# Reshaping a Nanobody Against a Winged Helix Protein

The starting design is a 118-residue nanobody that lies against its target, a winged helix DNA-binding domain-containing protein, using all three CDR loops and part of its framework.

Target: MPELPELNPVIHGKLRLALLSLLSGVDEAEFTWLRSRTGSTDGNLGAQLMKLEEAGYVTVEKRFVQRKPQTLYRMTEAGRAALTEYVQALKQLLGGAIVS

Starting design: QVKLEESGGGLVQAGGSLRLSCAASGSTSSIYVMGWFRQAPGKEREFVADISWSDGSTYYADSVKGRFTIYRDNYKNTVYLQMNSLKPEDTAVYYCNAILLPLYDLYWGQGTQVTVSS

Structure prediction before any mutation:
């Protein structure tokens, strides 16, 4: 009987996994920085960030600093935990196949 | 700050065509990008196409390249999606979206159903 771990479907997406990985390495990121790192279109990037926000894995802060607009994305504690669980599940799925 | 209303969905046979429209109202001068996503039953919402309001650049998902065309009208408040050579796998609710500057606020329409029969 195969014991296949479930991969979190919110995280198991090409762009959303890349976004969480990038956000895990910084305190916060702007929309344009995330776009440049992922090479995504503006529309798709916006939609995927919203999906991560709806899942509680990312927060967005929109503010004006000295009259300059700023939109900042951050991974939440829940997002970091979910990414960690995802990596553990992926390792279990791939454990015998790529460890050698 | 904007309201998006889709129209043009319906039932069509495979190989047929439909044109979707999305009219924006409200704070439309702030629109940065408009585009289309779709969601089939039991699947996540996926990107279809978008168009930049600044320079008119267009981008398409691989699954629709060569069949779908996104464009905007002369008034810059409406985006269209011309869908040709439709396949049953194109069946979904199609959502218009917009991103507004300066804060990258994201807005969605209510969706319009497209059903492609074999």

Numbering is sequential along each chain and follows no antibody scheme. All structures are computed, and each effect reflects a model's assessment of the interface rather than a measurement.

Binder D50 hydrogen-bonds to target T41 and the backbone of G43, where a loop enters a helix. Binder Y32, V33, F37, F47, Y59 and I99 surround this stretch, while L106 and W108 meet target M50 farther along. In CDR3, P102 and L103 rest on the target's strands, Y104 touches target F31, and D105 forms a salt bridge with target K62. Framework E44 pairs with target R16 and K51.

Each variant is made from, and compared with, the best design so far, called the parent sequence.

## 1. D50Y/D105N

How is D50Y/D105N predicted to fare against the target?

Result: Far worse. In the parent sequence, binder D50 bonds to target T41 and G43, and binder D105 pairs with target K62. Both charges disappear, and the variant cannot be placed reliably, so its contacts offer no explanation. The starting design stays.

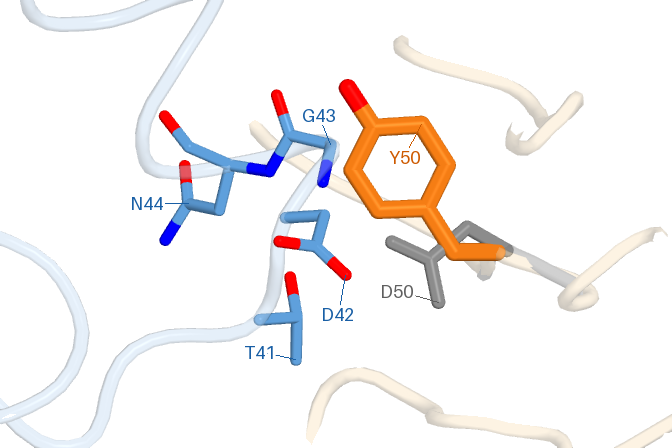
D50Y overlaid on the parent pose, with the old side chain gray, the new one orange and target T41, D42, G43 and N44 blue. In every panel, a dashed line is a polar contact in that particular model; the text follows the consensus of the predictions, so the two can differ.

## 2. D50K/L106R

Is D50K/L106R expected to bind less or more avidly than the parent sequence?

Result: Much less avidly, by prediction. No dependable pose emerges. Lysine reverses the charge facing target T41 and G43, while arginine puts a charge where leucine met the nonpolar target M50. Either could be responsible.

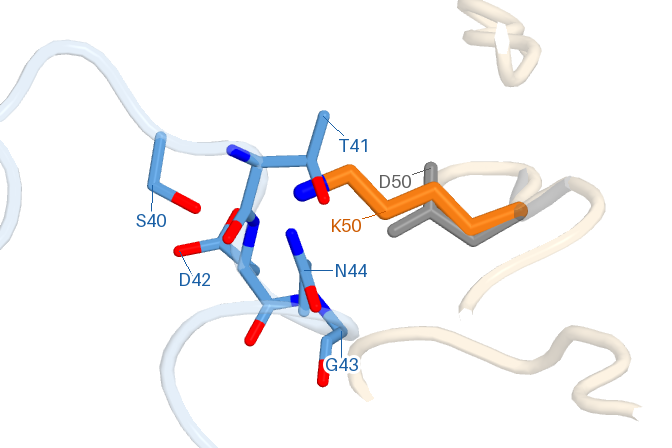
D50K overlaid on the parent pose, beside target S40 through N44.

## 3. N97V/L103Y

Is N97V/L103Y predicted to be the better binder here?

Result: Yes, predicted better, and it becomes the parent sequence. Binder N97 only grazes target G43, and valine makes no lasting contact. At binder 103, tyrosine keeps leucine's contacts with target K62 and P69 and its backbone hydrogen bond to T71, but trades target F64 for Q70.

Elsewhere, binder F47 gains target T41 and binder L106 gains target G46. Binder D105 stops packing against target K62 but keeps the salt bridge. A flat ring may cover the strands better than leucine, though neither substitution is tested alone.

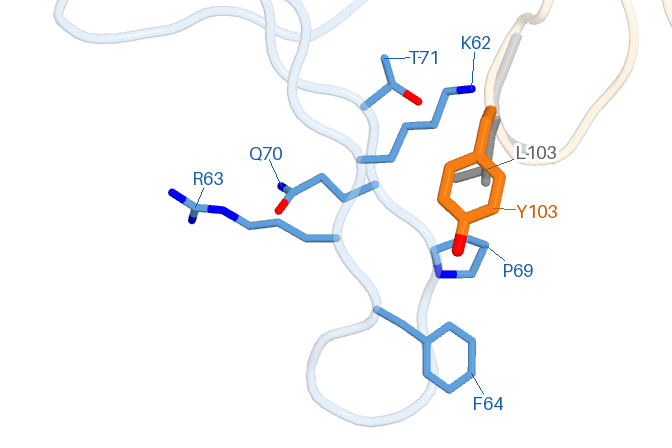
L103Y among target K62, R63, F64, P69, Q70 and T71.

## 4. P102G/Y104P

Is P102G/Y104P modelled as a poorer binder than the parent sequence?

Result: Yes, far poorer in the model. Binder P102 normally rests against target P69, and binder Y104 against target F31. Glycine loosens the backbone, while the new proline constrains it and removes an aromatic ring. CDR3 may change shape, but the pose is too uncertain to tell.

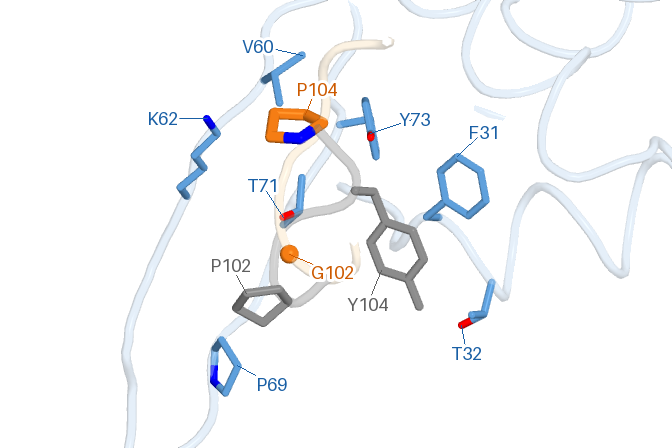
P102G/Y104P overlaid on the parent pose, near target F31, T32, K62 and P69.

## 5. D50Q/D105Q

Predicted gain, loss or no change from D50Q/D105Q?

Result: A large loss. Binder Q50 keeps the hydrogen bond to the target's G43 backbone but loses the one to T41. Binder Q105 reaches target K62 with a hydrogen bond in place of a salt bridge. Neutral amides thus preserve some contact, which suggests that charge matters at one or both sites.

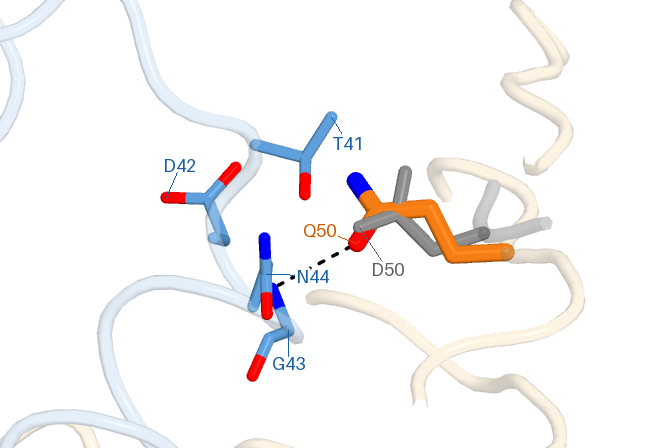
D50Q beside target T41, D42, G43 and N44.

## 6. D105S/L106V

How does D105S/L106V fare in the prediction?

Result: It fares far worse. Serine only brushes target K62, so the salt bridge is gone. Valine retains target G46 and M50 but loses A47, and binder I99 shifts from target D42 to G43. These shorter CDR3 side chains appear to lack the reach of the originals.

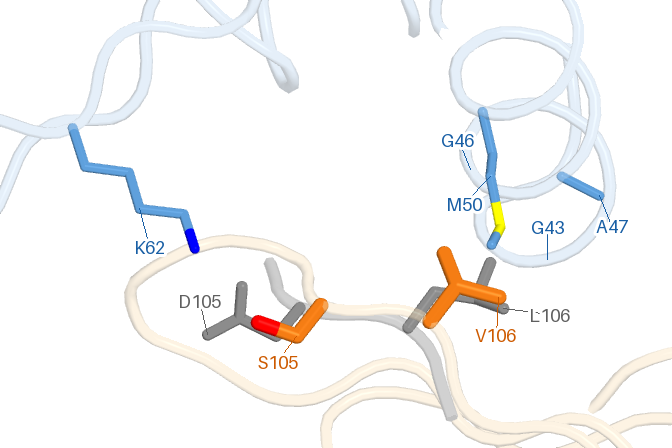
D105S/L106V with target G43, G46, A47, M50 and K62.

## 7. Y59W/I99N

Should we expect Y59W/I99N to bind less or more avidly?

Result: Far less avidly, as modelled. Binder Y59 in CDR2 leans on target T41, and binder I99 in CDR3 on target D42. Tryptophan adds bulk and asparagine makes a nonpolar position polar. Either might disturb the fit, but no trustworthy pose shows how.

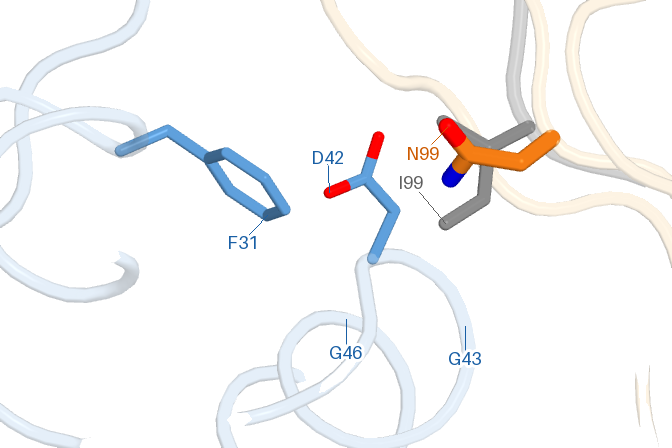
I99N near target F31, D42, G43 and G46.

## 8. P102Y/Y103H

Does P102Y/Y103H give the better predicted binder?

Result: No, predicted much worse. The parent's P102 and Y103 lie together over target P69, with the tyrosine also reaching target K62 and Q70. The new placement is unresolved. Losing proline's rigidity or shrinking the neighboring ring could spoil this patch.

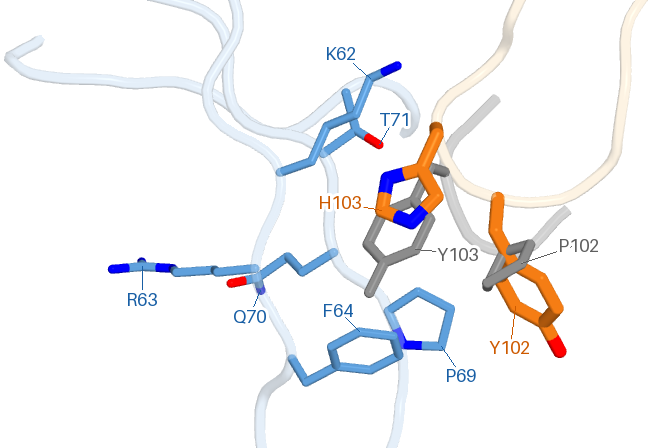
P102Y/Y103H by target K62, F64, P69 and Q70.

## 9. I99Q/Y103F

Is I99Q/Y103F expected to be a poorer binder?

Result: Yes, predicted far poorer. Glutamine puts a flexible polar group where isoleucine touched target D42. Phenylalanine keeps the ring that met target K62, P69 and Q70, dropping only the hydroxyl. The first change is chemically larger, but without a reliable pose the contacts cannot assign blame.

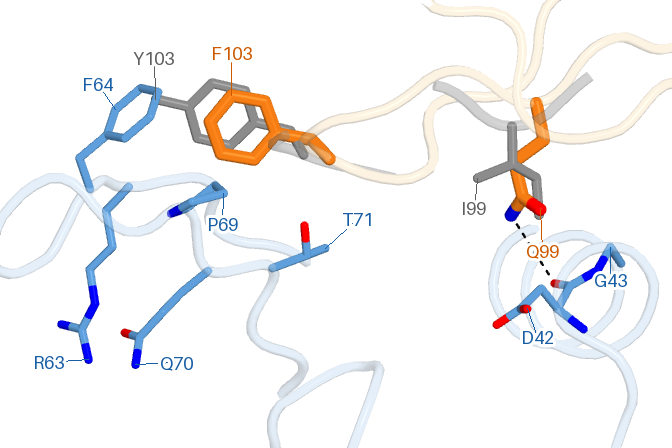
I99Q/Y103F with target D42, G43, F64, P69 and Q70.

## 10. I99H/Y104V

Computed gain, loss or no change from I99H/Y104V?

Result: A large loss. Histidine brings a polar ring to the position beside target D42, and valine offers less surface than the tyrosine that met target F31. Poorer packing is plausible, although the model settles on no clear arrangement.

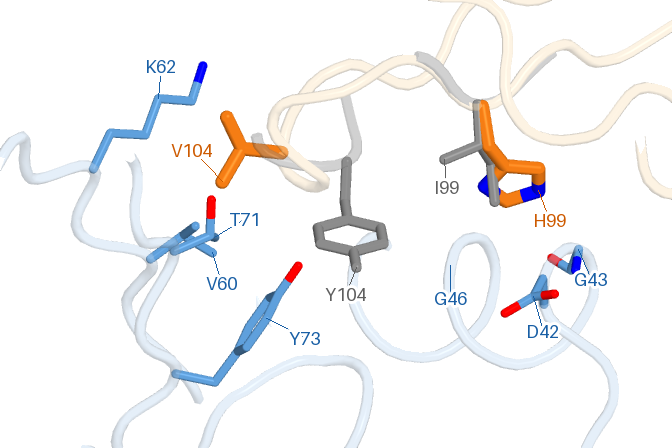
I99H/Y104V overlaid on the parent pose, near target D42, G43, T71 and Y73.

## 11. D50T/Y59L

How is D50T/Y59L expected to compare with the parent sequence?

Result: It fares far worse. Both original CDR2 residues contact target T41, aspartate by a hydrogen bond and tyrosine by packing. Removing the charge and the ring together may undermine that attachment. The new contacts cannot be established.

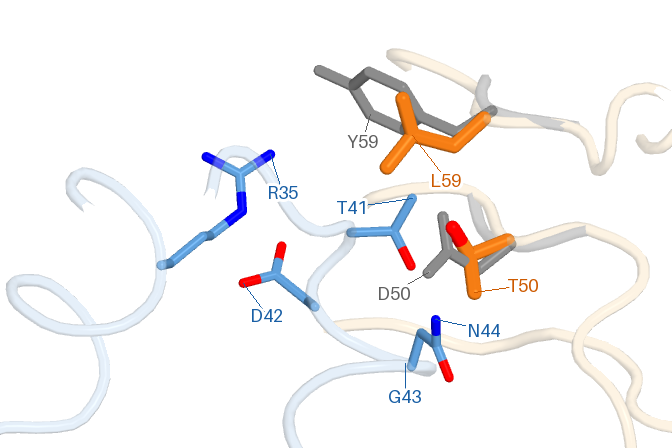
D50T/Y59L overlaid on the parent pose, with target R35 and T41 through N44.

## 12. D50I/P102V

Is D50I/P102V predicted to bind less or more avidly?

Result: Much less avidly in the model, with no convincing placement. Isoleucine's side chain cannot make aspartate's hydrogen bonds to target T41 and G43. Valine is nonpolar like the proline beside target P69, but lacks its backbone constraint. Both changes may contribute.

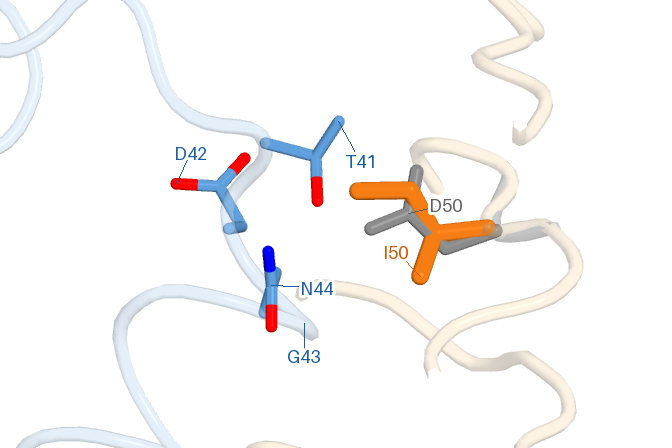
D50I overlaid on the parent pose, beside target T41 through N44.

## 13. Y59S/Y103Q

Is Y59S/Y103Q computed to be the better binder?

Result: No, predicted far worse. The binder gives up one ring against target T41 and another against target K62, P69 and Q70. Smaller polar side chains probably replace those surfaces poorly, though the pose is too doubtful to confirm it.

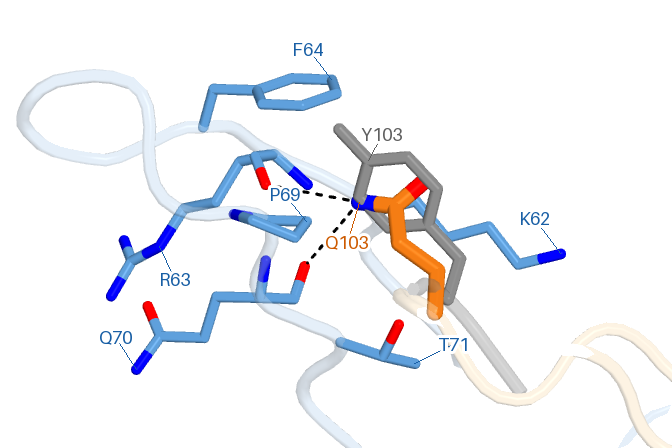
Y103Q among target K62, R63, F64, P69, Q70 and T71.

## 14. D50Y/Y103R

Does the model make D50Y/Y103R a poorer binder?

Result: Yes, a far poorer predicted binder. A bulky neutral ring replaces the acid at target T41 and G43. Arginine brings positive charge to the position beside target K62, where repulsion is possible. No secure pose supports either explanation.

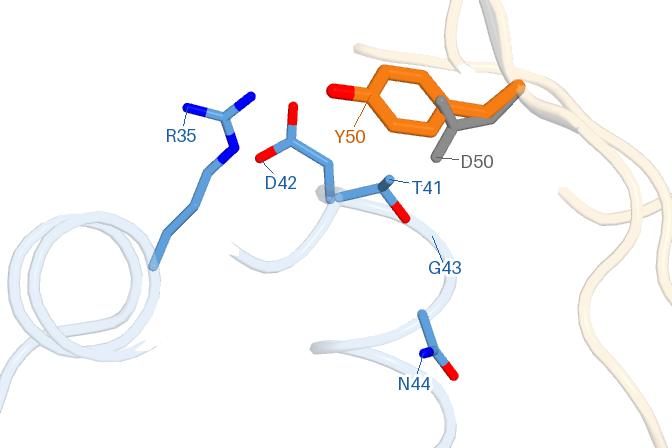
D50Y overlaid on the parent pose, with target R35 and T41 through N44.

## 15. Y32H/D50S

Modelled gain, loss or no change from Y32H/D50S?

Result: A large loss. Binder Y32 in CDR1 both touches and hydrogen-bonds to target D42, next to where binder D50 attaches. Histidine and serine can form hydrogen bonds but may be too short here. Their own contacts remain undetermined.

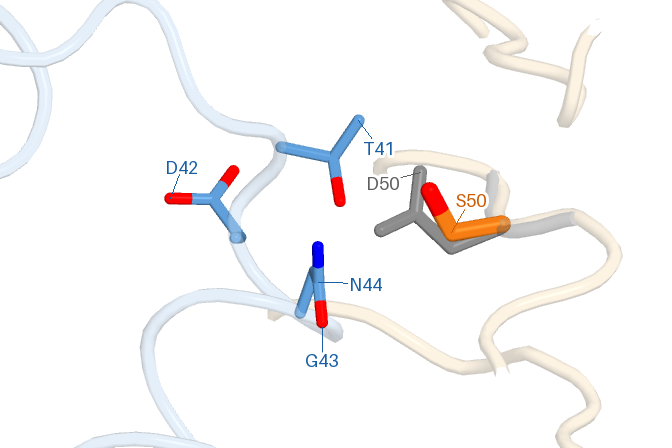
D50S overlaid on the parent pose, beside target T41 through N44.

## 16. Y32N/Y104T

How is Y32N/Y104T predicted to fare?

Result: Much worse. Small polar residues replace the tyrosines lying against target D42 and F31. Lost aromatic surface in CDR1, CDR3 or both is a reasonable guess, but the model cannot position this variant with confidence.

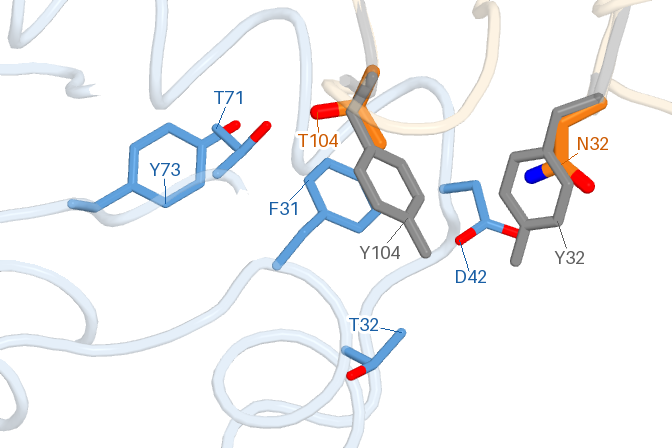
Y32N/Y104T overlaid on the parent pose, near target F31, T32 and D42.

## 17. Y104W/L106P

Would Y104W/L106P be expected to bind less or more avidly?

Result: Far less avidly, by prediction. Tryptophan enlarges the ring that met target F31. Proline removes the leucine covering target G46, A47 and M50, and may distort the end of CDR3. The uncertain pose leaves the cause open.

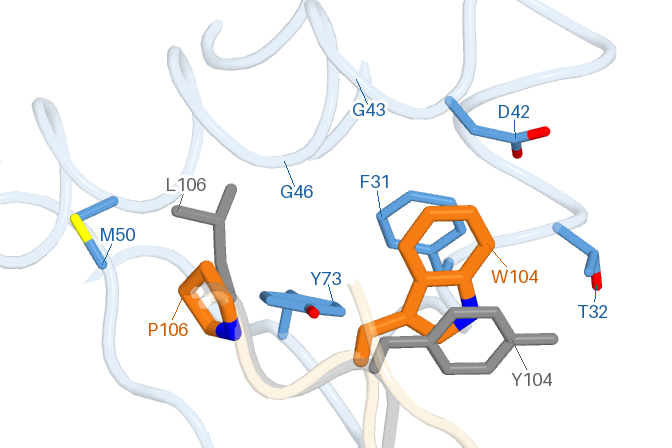
Y104W/L106P overlaid on the parent pose, near target F31, T32, G46 and M50.

## 18. Y103L/Y104F

Is Y103L/Y104F predicted to bind better than the parent sequence?

Result: No, predicted far worse. Binder 103 returns to the leucine that originally met target K62, F64 and P69, and the ring beside target F31 loses only its hydroxyl. Even so, no reliable pose remains. That hydroxyl or the ring at 103 may matter, but the contacts do not explain so large a drop.

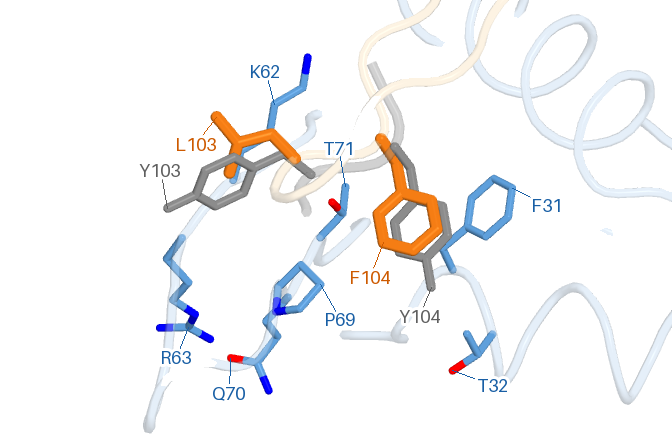
Y103L/Y104F with target F31, T32, K62, P69 and Q70.

## 19. D50E/Y103F

Predicted gain, loss or no change from D50E/Y103F?

Result: A gain, and both substitutions are kept. Binder E50 preserves the hydrogen bonds to target T41 and the G43 backbone, and adds packing against T41 and a bond to the D42 backbone. Exposed backbone NH groups at the start of a helix suit a carboxylate, which may offset its closeness to the negative side chain of target D42.

Binder F103 retains target K62, P69, Q70 and the backbone bond to T71, and adds target R63 and F64. Binder Y104 gains target T32, while binder Y32 loses its hydrogen bond to target D42. Both substituted residues broaden their contacts, so neither earns sole credit. The presence of F103 here also points to I99Q as the likelier problem in variant 9.

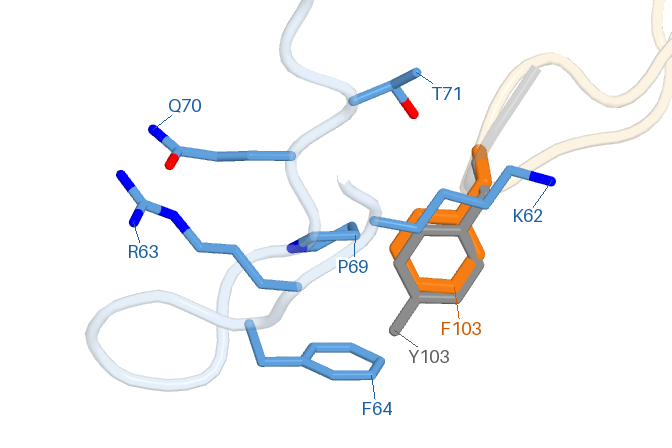
Y103F among target K62, R63, F64, P69, Q70 and T71.

## What the predictions favor

The best design is variant 19, which carries D50E/N97V/L103F relative to the start. It is predicted to bind far better than the starting design, and its interface is modelled with confidence.

Final design: QVKLEESGGGLVQAGGSLRLSCAASGSTSSIYVMGWFRQAPGKEREFVAEISWSDGSTYYADSVKGRFTIYRDNYKNTVYLQMNSLKPEDTAVYYCVAILLPFYDLYWGQGTQVTVSS

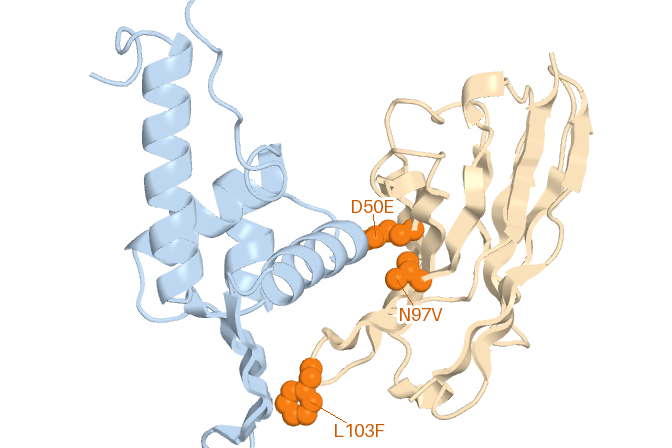
The final complex, with the target pale blue, the binder pale orange and side chains that differ from the start as orange spheres.

Because substitutions come in pairs, preferences at single positions are inferences. The predictions favor an acid at binder 50, facing target T41 through G43, with glutamate in the best design. Every variant with a neutral or positive residue there fares far worse. At binder 103, they favor phenylalanine or tyrosine spread across the target's strands.

Around these positions, they favor keeping the binder's tyrosines at 32, 59 and 104, proline at 102, nonpolar I99 and L106, and D105 opposite target K62. Binder V33, F37, E44, F47 and W108 also form part of the interface but are never varied. The changes to avoid are removing the acids, making position 99 polar, swapping contact rings for small or polar side chains, and adding or removing proline in CDR3.